Designing a small binder for a Bacteroidota phosphohistidine phosphatase

The target is a phosphohistidine phosphatase from Bacteroidota, or possibly one domain of it, and the binder is a 77-residue miniprotein.

Target sequence: MKTIYFVRHAKSSWEDPSLRDFQRPLNKRGLRDAPFMGKLLHAKGLAPDRIITSPAVRARTTAKFYAAAFQYPEAQVQEEPLIYEAFPEDILRLIEKFDPAWKVVYLFGHNPTWTTLANSFAETFIANIPTCGTFRVDAEVDDWAAFTAQTGRLSEFHYPKQYFS

Starting binder sequence: MSDLTPEEMRRAVARFVRNMRALASFEEFTGAAARAYVQAMAEDDDDTPPEFRRFLKRILDAFDDPEALRRFLLRQR

The site has two parts. Target R8, H9, K11, S12, R24 and R58 form a positively charged pocket, met by a binder loop of aspartates, D44 to D47. Beside it, the binder's two helices cover a surface that includes target E85, F87, P88, P112, T116 and F125.

All structures here are computed, and each effect reflects a model's rating of the interface rather than a measurement. Every mutant is made from, and compared with, the best design so far, called the working design.

What does D44Y do to the binder's loop, where D44 forms a salt bridge with target R8? The mutant is predicted to bind worse. The tyrosine only grazes target K11, and binder D45 switches from K11 to R8. Since R8 still has an acidic partner, the cost may come from fitting a bulky ring into this polar loop.

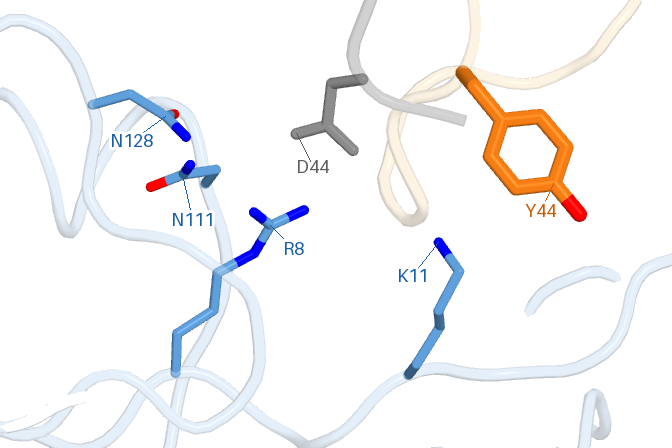
D44Y near target R8, K11 and N111, with the old side chain gray, the new one orange and target residues blue. The close-ups each come from a single predicted structure, whose polar contacts are dashed; some don't hold up in repeat predictions, and the text doesn't count them.

In the first helix, binder A22 just reaches target T116, so what comes of A22F? The modelled interface improves, and this becomes the working design. The phenylalanine lies against target P88, E89, L92 and T116, probably burying surface that alanine is too short to cover.

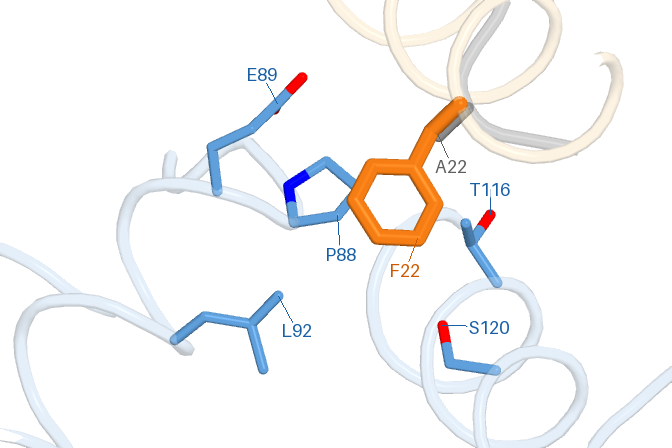
A22F with target P88, E89, L92 and T116.

Binder R15 pairs with target E85 and leans on F87, while binder M41 touches target P112. How does R15W/M41T fare? It is predicted to bind far worse. The tryptophan contacts target E85, F87 and P112, but the salt bridges from binder positions 15 and 11 to E85 are gone, and the threonine makes no lasting contact. Lost charge pairing and lost nonpolar contact could both contribute.

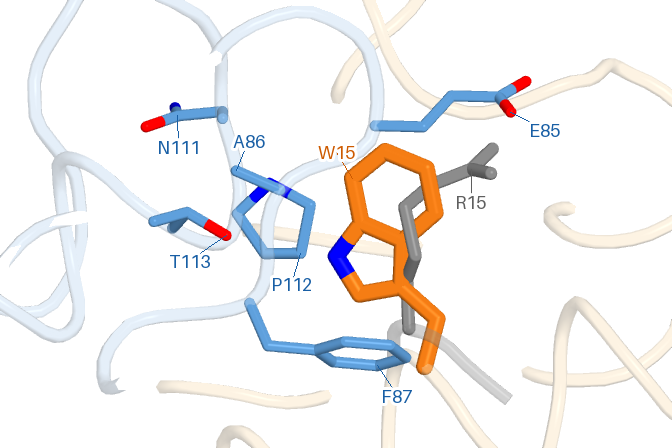
R15W with target E85, F87 and P112.

Binder D47 forms salt bridges with target R8 and R58 and hydrogen bonds with H9 and the N111 backbone. What follows from D47Y? This change is predicted to weaken binding. The ring rests against target N111 and P112 with none of those polar links, which suggests that the arginine-lined pocket favors a compact negative group.

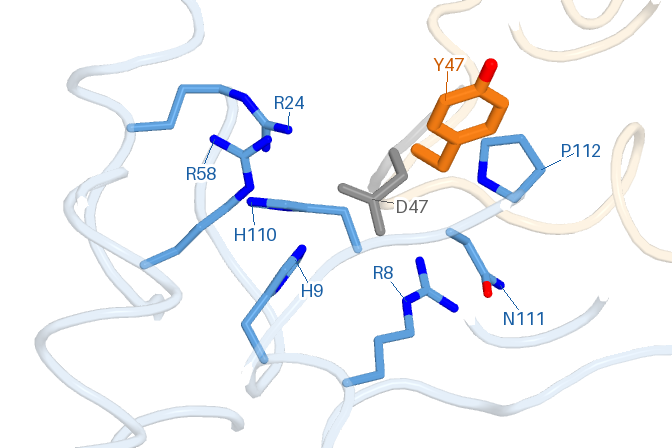
D47Y with target R8, H9, R58, N111 and P112.

What about R15E/D47S, which replaces the binder's arginine beside target E85 and its aspartate between target R8 and R58? The modelled interface deteriorates. The serine holds only a hydrogen bond to target R8, and the glutamate touches target F87 and P112 but not the like-charged E85. Both positions lose salt bridges, so either may be responsible.

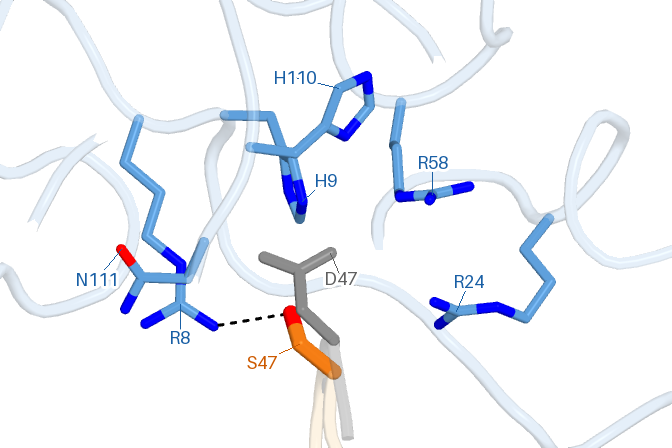
D47S with target R8, H9, R58 and N111.

In the working design, D44 binds target R8 and N111, and D45 binds target K11 and the W14 backbone. Where does D44L/D45V lead? Predicted binding is far worse. The model cannot place the binder reliably, so no new contacts can be described. Plausibly, two hydrocarbon side chains are poor partners for the pocket's charged edge.

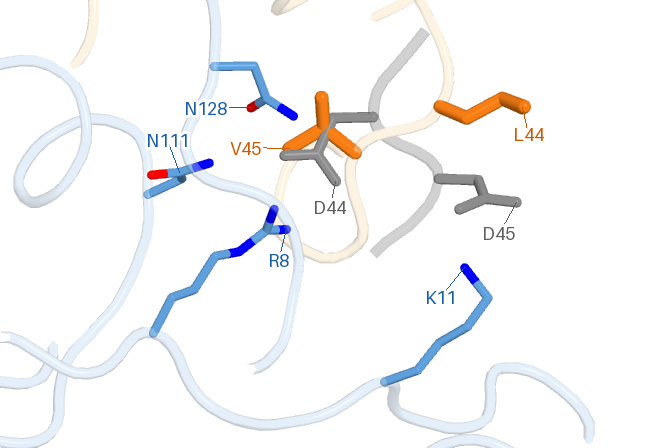
D44L/D45V with target R8, K11, N111 and N128.

Binder F22 covers target P88, E89, L92 and T116, and its neighbor L23 meets target T116 and N119. What is the effect of F22H/L23V? The pair is predicted to weaken binding. The histidine hydrogen bonds to target E89 and stays on T116 but leaves P88 and L92, while the valine trades target N119 for F125. Reduced nonpolar coverage is a likely cause, though the two changes cannot be separated.

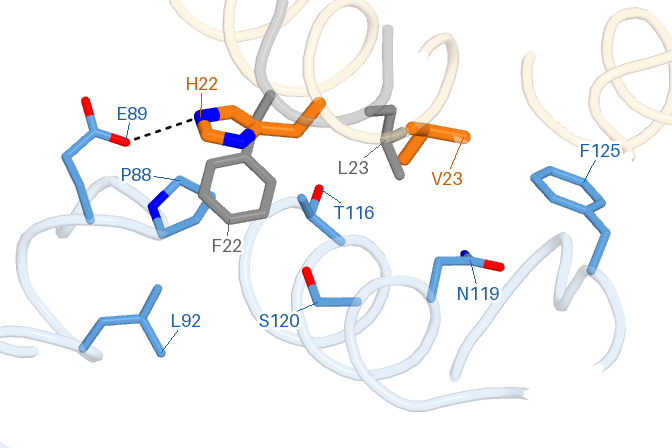
F22H/L23V with target P88, E89, L92, T116, N119 and F125.

How does R15Y/D47L compare, given binder R15's salt bridge to target E85 and binder D47's to target R8 and R58? It is predicted to bind much worse. The tyrosine stays against target E85 and F87 and hydrogen bonds to the E85 backbone, but the leucine contacts only target N111. Leucine is close to aspartate in shape, so the missing charge may be part of the explanation.

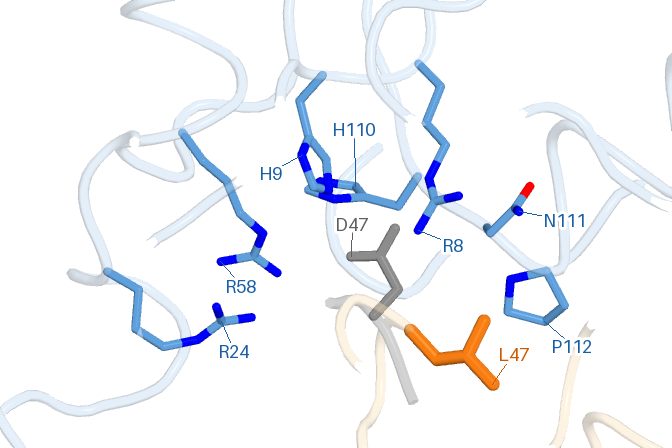
D47L with target R8, H9, R58 and N111.

Binder A33 touches target F125, and binder D46 pairs with target K11 and R24, hydrogen bonds to S12 and contacts T131. What happens with A33V/D46Y? The modelled interface deteriorates sharply. The valine remains on target F125, but the tyrosine moves to target N111, P112 and N128, and binder L23, F29 and A40 lose contacts. The binder appears to settle differently across the site.

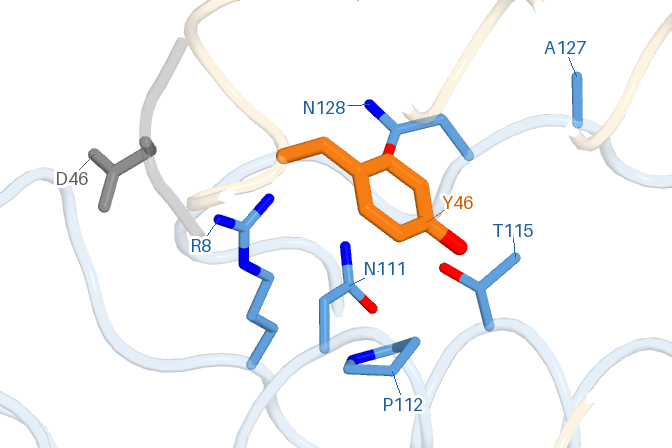
D46Y with target N111, P112 and N128, the old binder overlaid on the new pose.

And D46Y alone, replacing that same partner of target K11, S12 and R24? This too is predicted to bind worse, though less severely. The tyrosine lies by target N111 and N128, its backbone bonding to target R8, and the aspartate's network is lost. That probably explains the decline, and the comparison suggests that A33V adds a cost when combined with it.

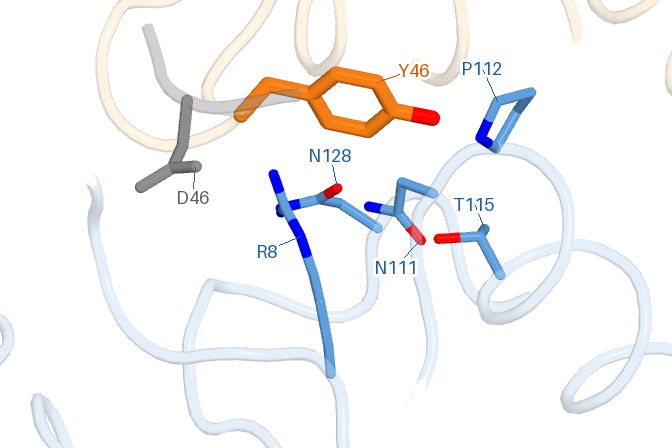
D46Y with target R8, N111 and N128, the old binder overlaid on the new pose.

Back in the first helix, binder L23 rests on target T116 and N119. What does L23T bring? Predicted binding weakens. The threonine only brushes target T116 and F125. Like the earlier valine, it is short and branches near the backbone, so it probably lacks leucine's reach.

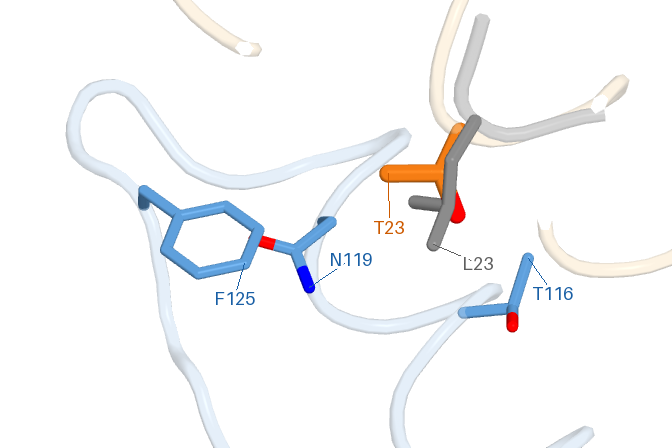
L23T with target T116, N119 and F125.

What of F22Y/D44N, which alters the binder's ring on target P88, E89, L92 and T116 and its aspartate on target R8 and N111? Predicted binding is about the same, and the working design stays. The tyrosine leaves target L92 and hydrogen bonds to S120. The asparagine only skims target K11, while binder D45 takes over R8. Position 44 may therefore manage without its charge when the replacement is small and polar.

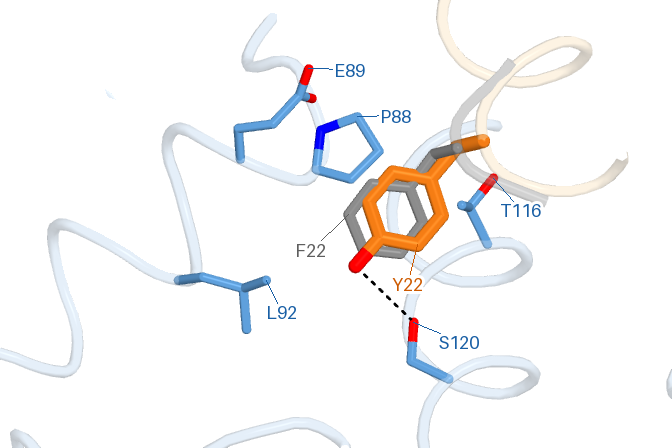
F22Y with target P88, E89, L92, T116 and S120.

Binder N19 touches target P88 and P112 and hydrogen bonds to T113 and T116, while binder Y37 lies on target T115 and F125. How does N19H/Y37F turn out? It is predicted to strengthen binding and becomes the working design. The histidine keeps the T116 hydrogen bond and contacts target F87, P88, P112 and T113, and the phenylalanine keeps the tyrosine's partners. Meanwhile binder R15 exchanges its salt bridge for a hydrogen bond to the target E85 backbone, and binder F22 leaves target L92. The histidine's wider coverage could explain the gain, but so could removing the hydroxyl at 37.

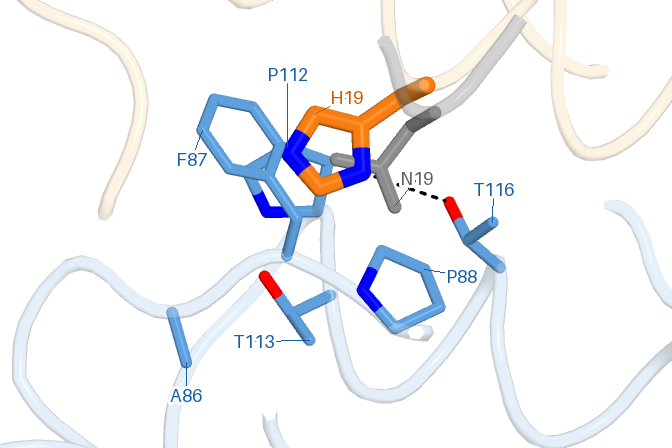
N19H with target F87, P88, P112, T113 and T116.

Neither M1 nor E27 of the binder keeps a regular contact with the target, so what does M1E/E27P do? The modelled interface is essentially unchanged, and the pair is not kept. The new residues also stay clear of the target, which probably explains the result.

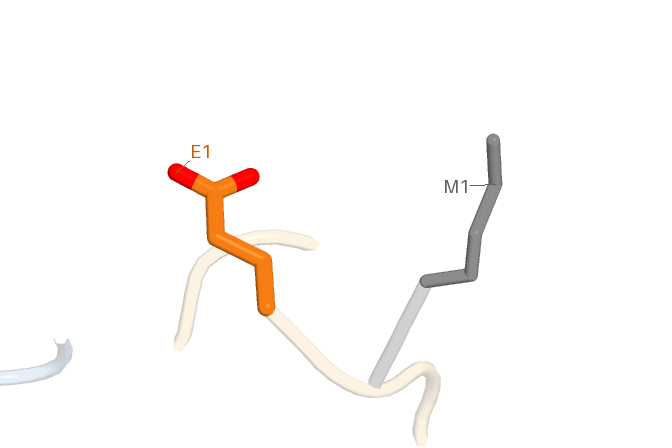
M1E with no target residue close enough to draw, the old binder overlaid on the new pose.

Binder F22 now contacts target P88, E89 and T116. What does F22Y do by itself? The mutant is predicted to bind about equally well, so phenylalanine stays. The tyrosine keeps those partners and again hydrogen bonds to target S120. The ring seems to be what matters, with the new bond perhaps only repaying the hydroxyl's loss of water.

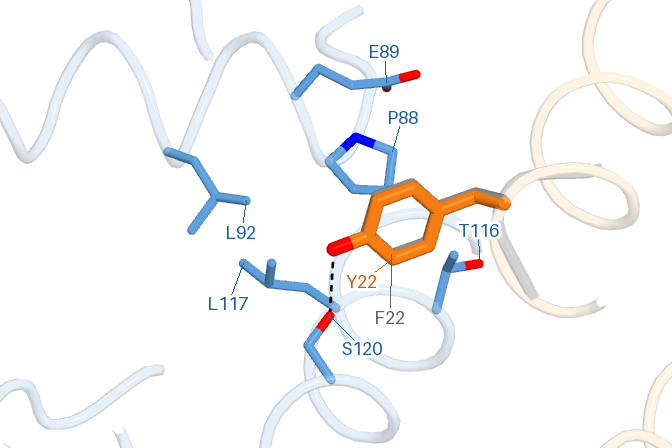
F22Y with target P88, E89, T116 and S120.

How about F26L/A33Q, where binder F26 touches target S120 and binder A33 touches target F125? Predicted binding hardly moves, and neither change is retained. The leucine contacts target N119 and S120, and the glutamine meets target F125 as binder F37 loses it. These small exchanges may balance out.

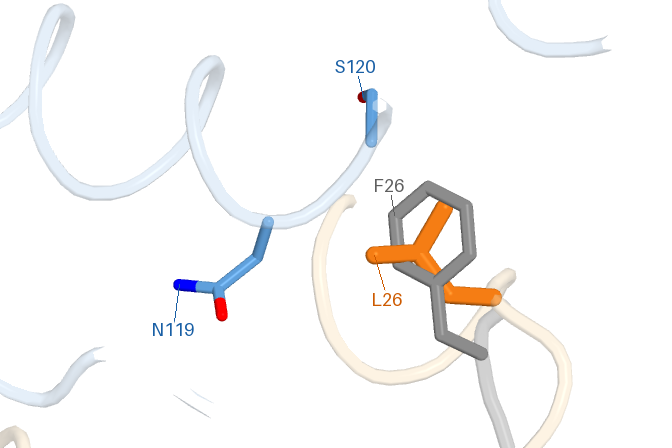
F26L with target N119 and S120.

What does M1E do alone, at a binder terminus with no consistent target contact? It makes no appreciable difference to predicted binding and is left out. The glutamate finds no lasting partner either, so its charge is probably too remote to matter.

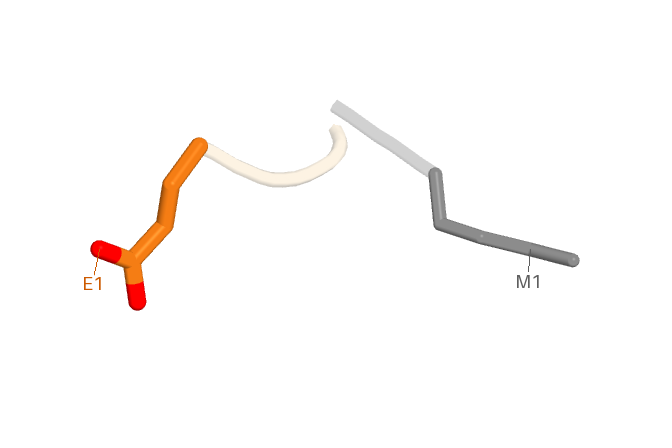
M1E with no target residue nearby, the old binder overlaid on the new pose.

And what comes of A33Q alone, where the binder's alanine meets target F125? The modelled interface holds level, and the working design stands. The glutamine touches F125, while binder F37 loses that contact and gains target T116. There seems to be room for a longer side chain here, so size alone would not explain the apparent cost of valine.

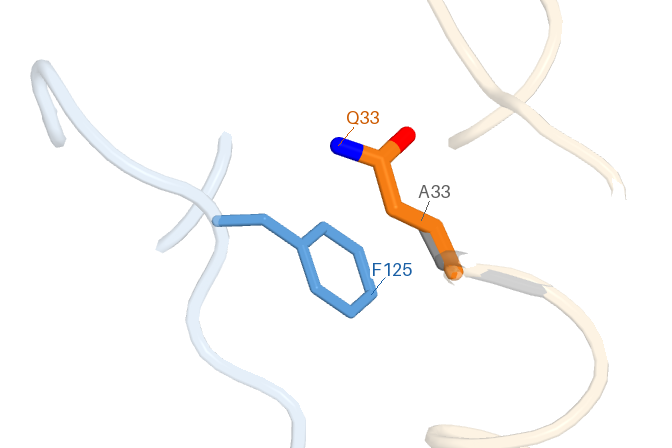
A33Q with target F125.

The best design overall carries N19H/A22F/Y37F. It is predicted to bind far better than the starting binder, and its interface is modelled with confidence.

Final binder sequence: MSDLTPEEMRRAVARFVRHMRFLASFEEFTGAAARAFVQAMAEDDDDTPPEFRRFLKRILDAFDDPEALRRFLLRQR

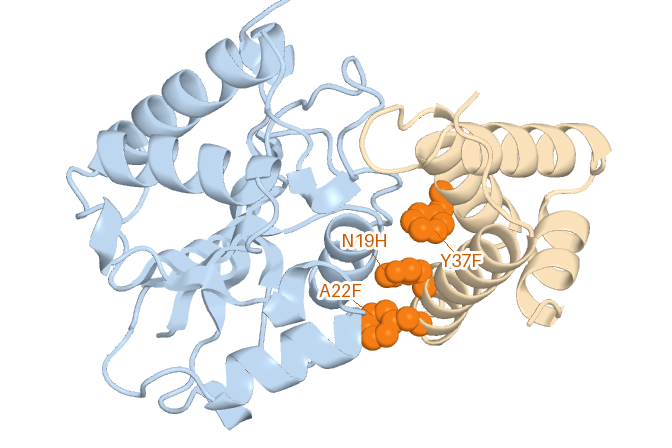
The final complex, with the target pale blue, the binder pale orange and side chains that differ from the start shown as orange spheres.

For this target, the predictions favor an acidic loop in the basic pocket, with binder D46 against target K11, S12 and R24 and binder D47 against target R8, H9 and R58. Tyrosine at 44, 46 or 47 is disfavored, as are hydrophobic residues at 44 and 45 together, although asparagine appears acceptable at 44.

Along the helices, they favor phenylalanine or tyrosine at binder position 22, over target P88, E89 and T116, and leucine rather than a short branched residue at 23. Histidine at 19, beside target F87 and P112, and phenylalanine at 37, on target T115 and F125, are favored as a pair. Binder R15 and M41 are safest kept, though neither is tested alone. Binder positions 1, 26, 27 and 33 tolerate some substitutions without a predicted gain, but valine at 33 calls for caution.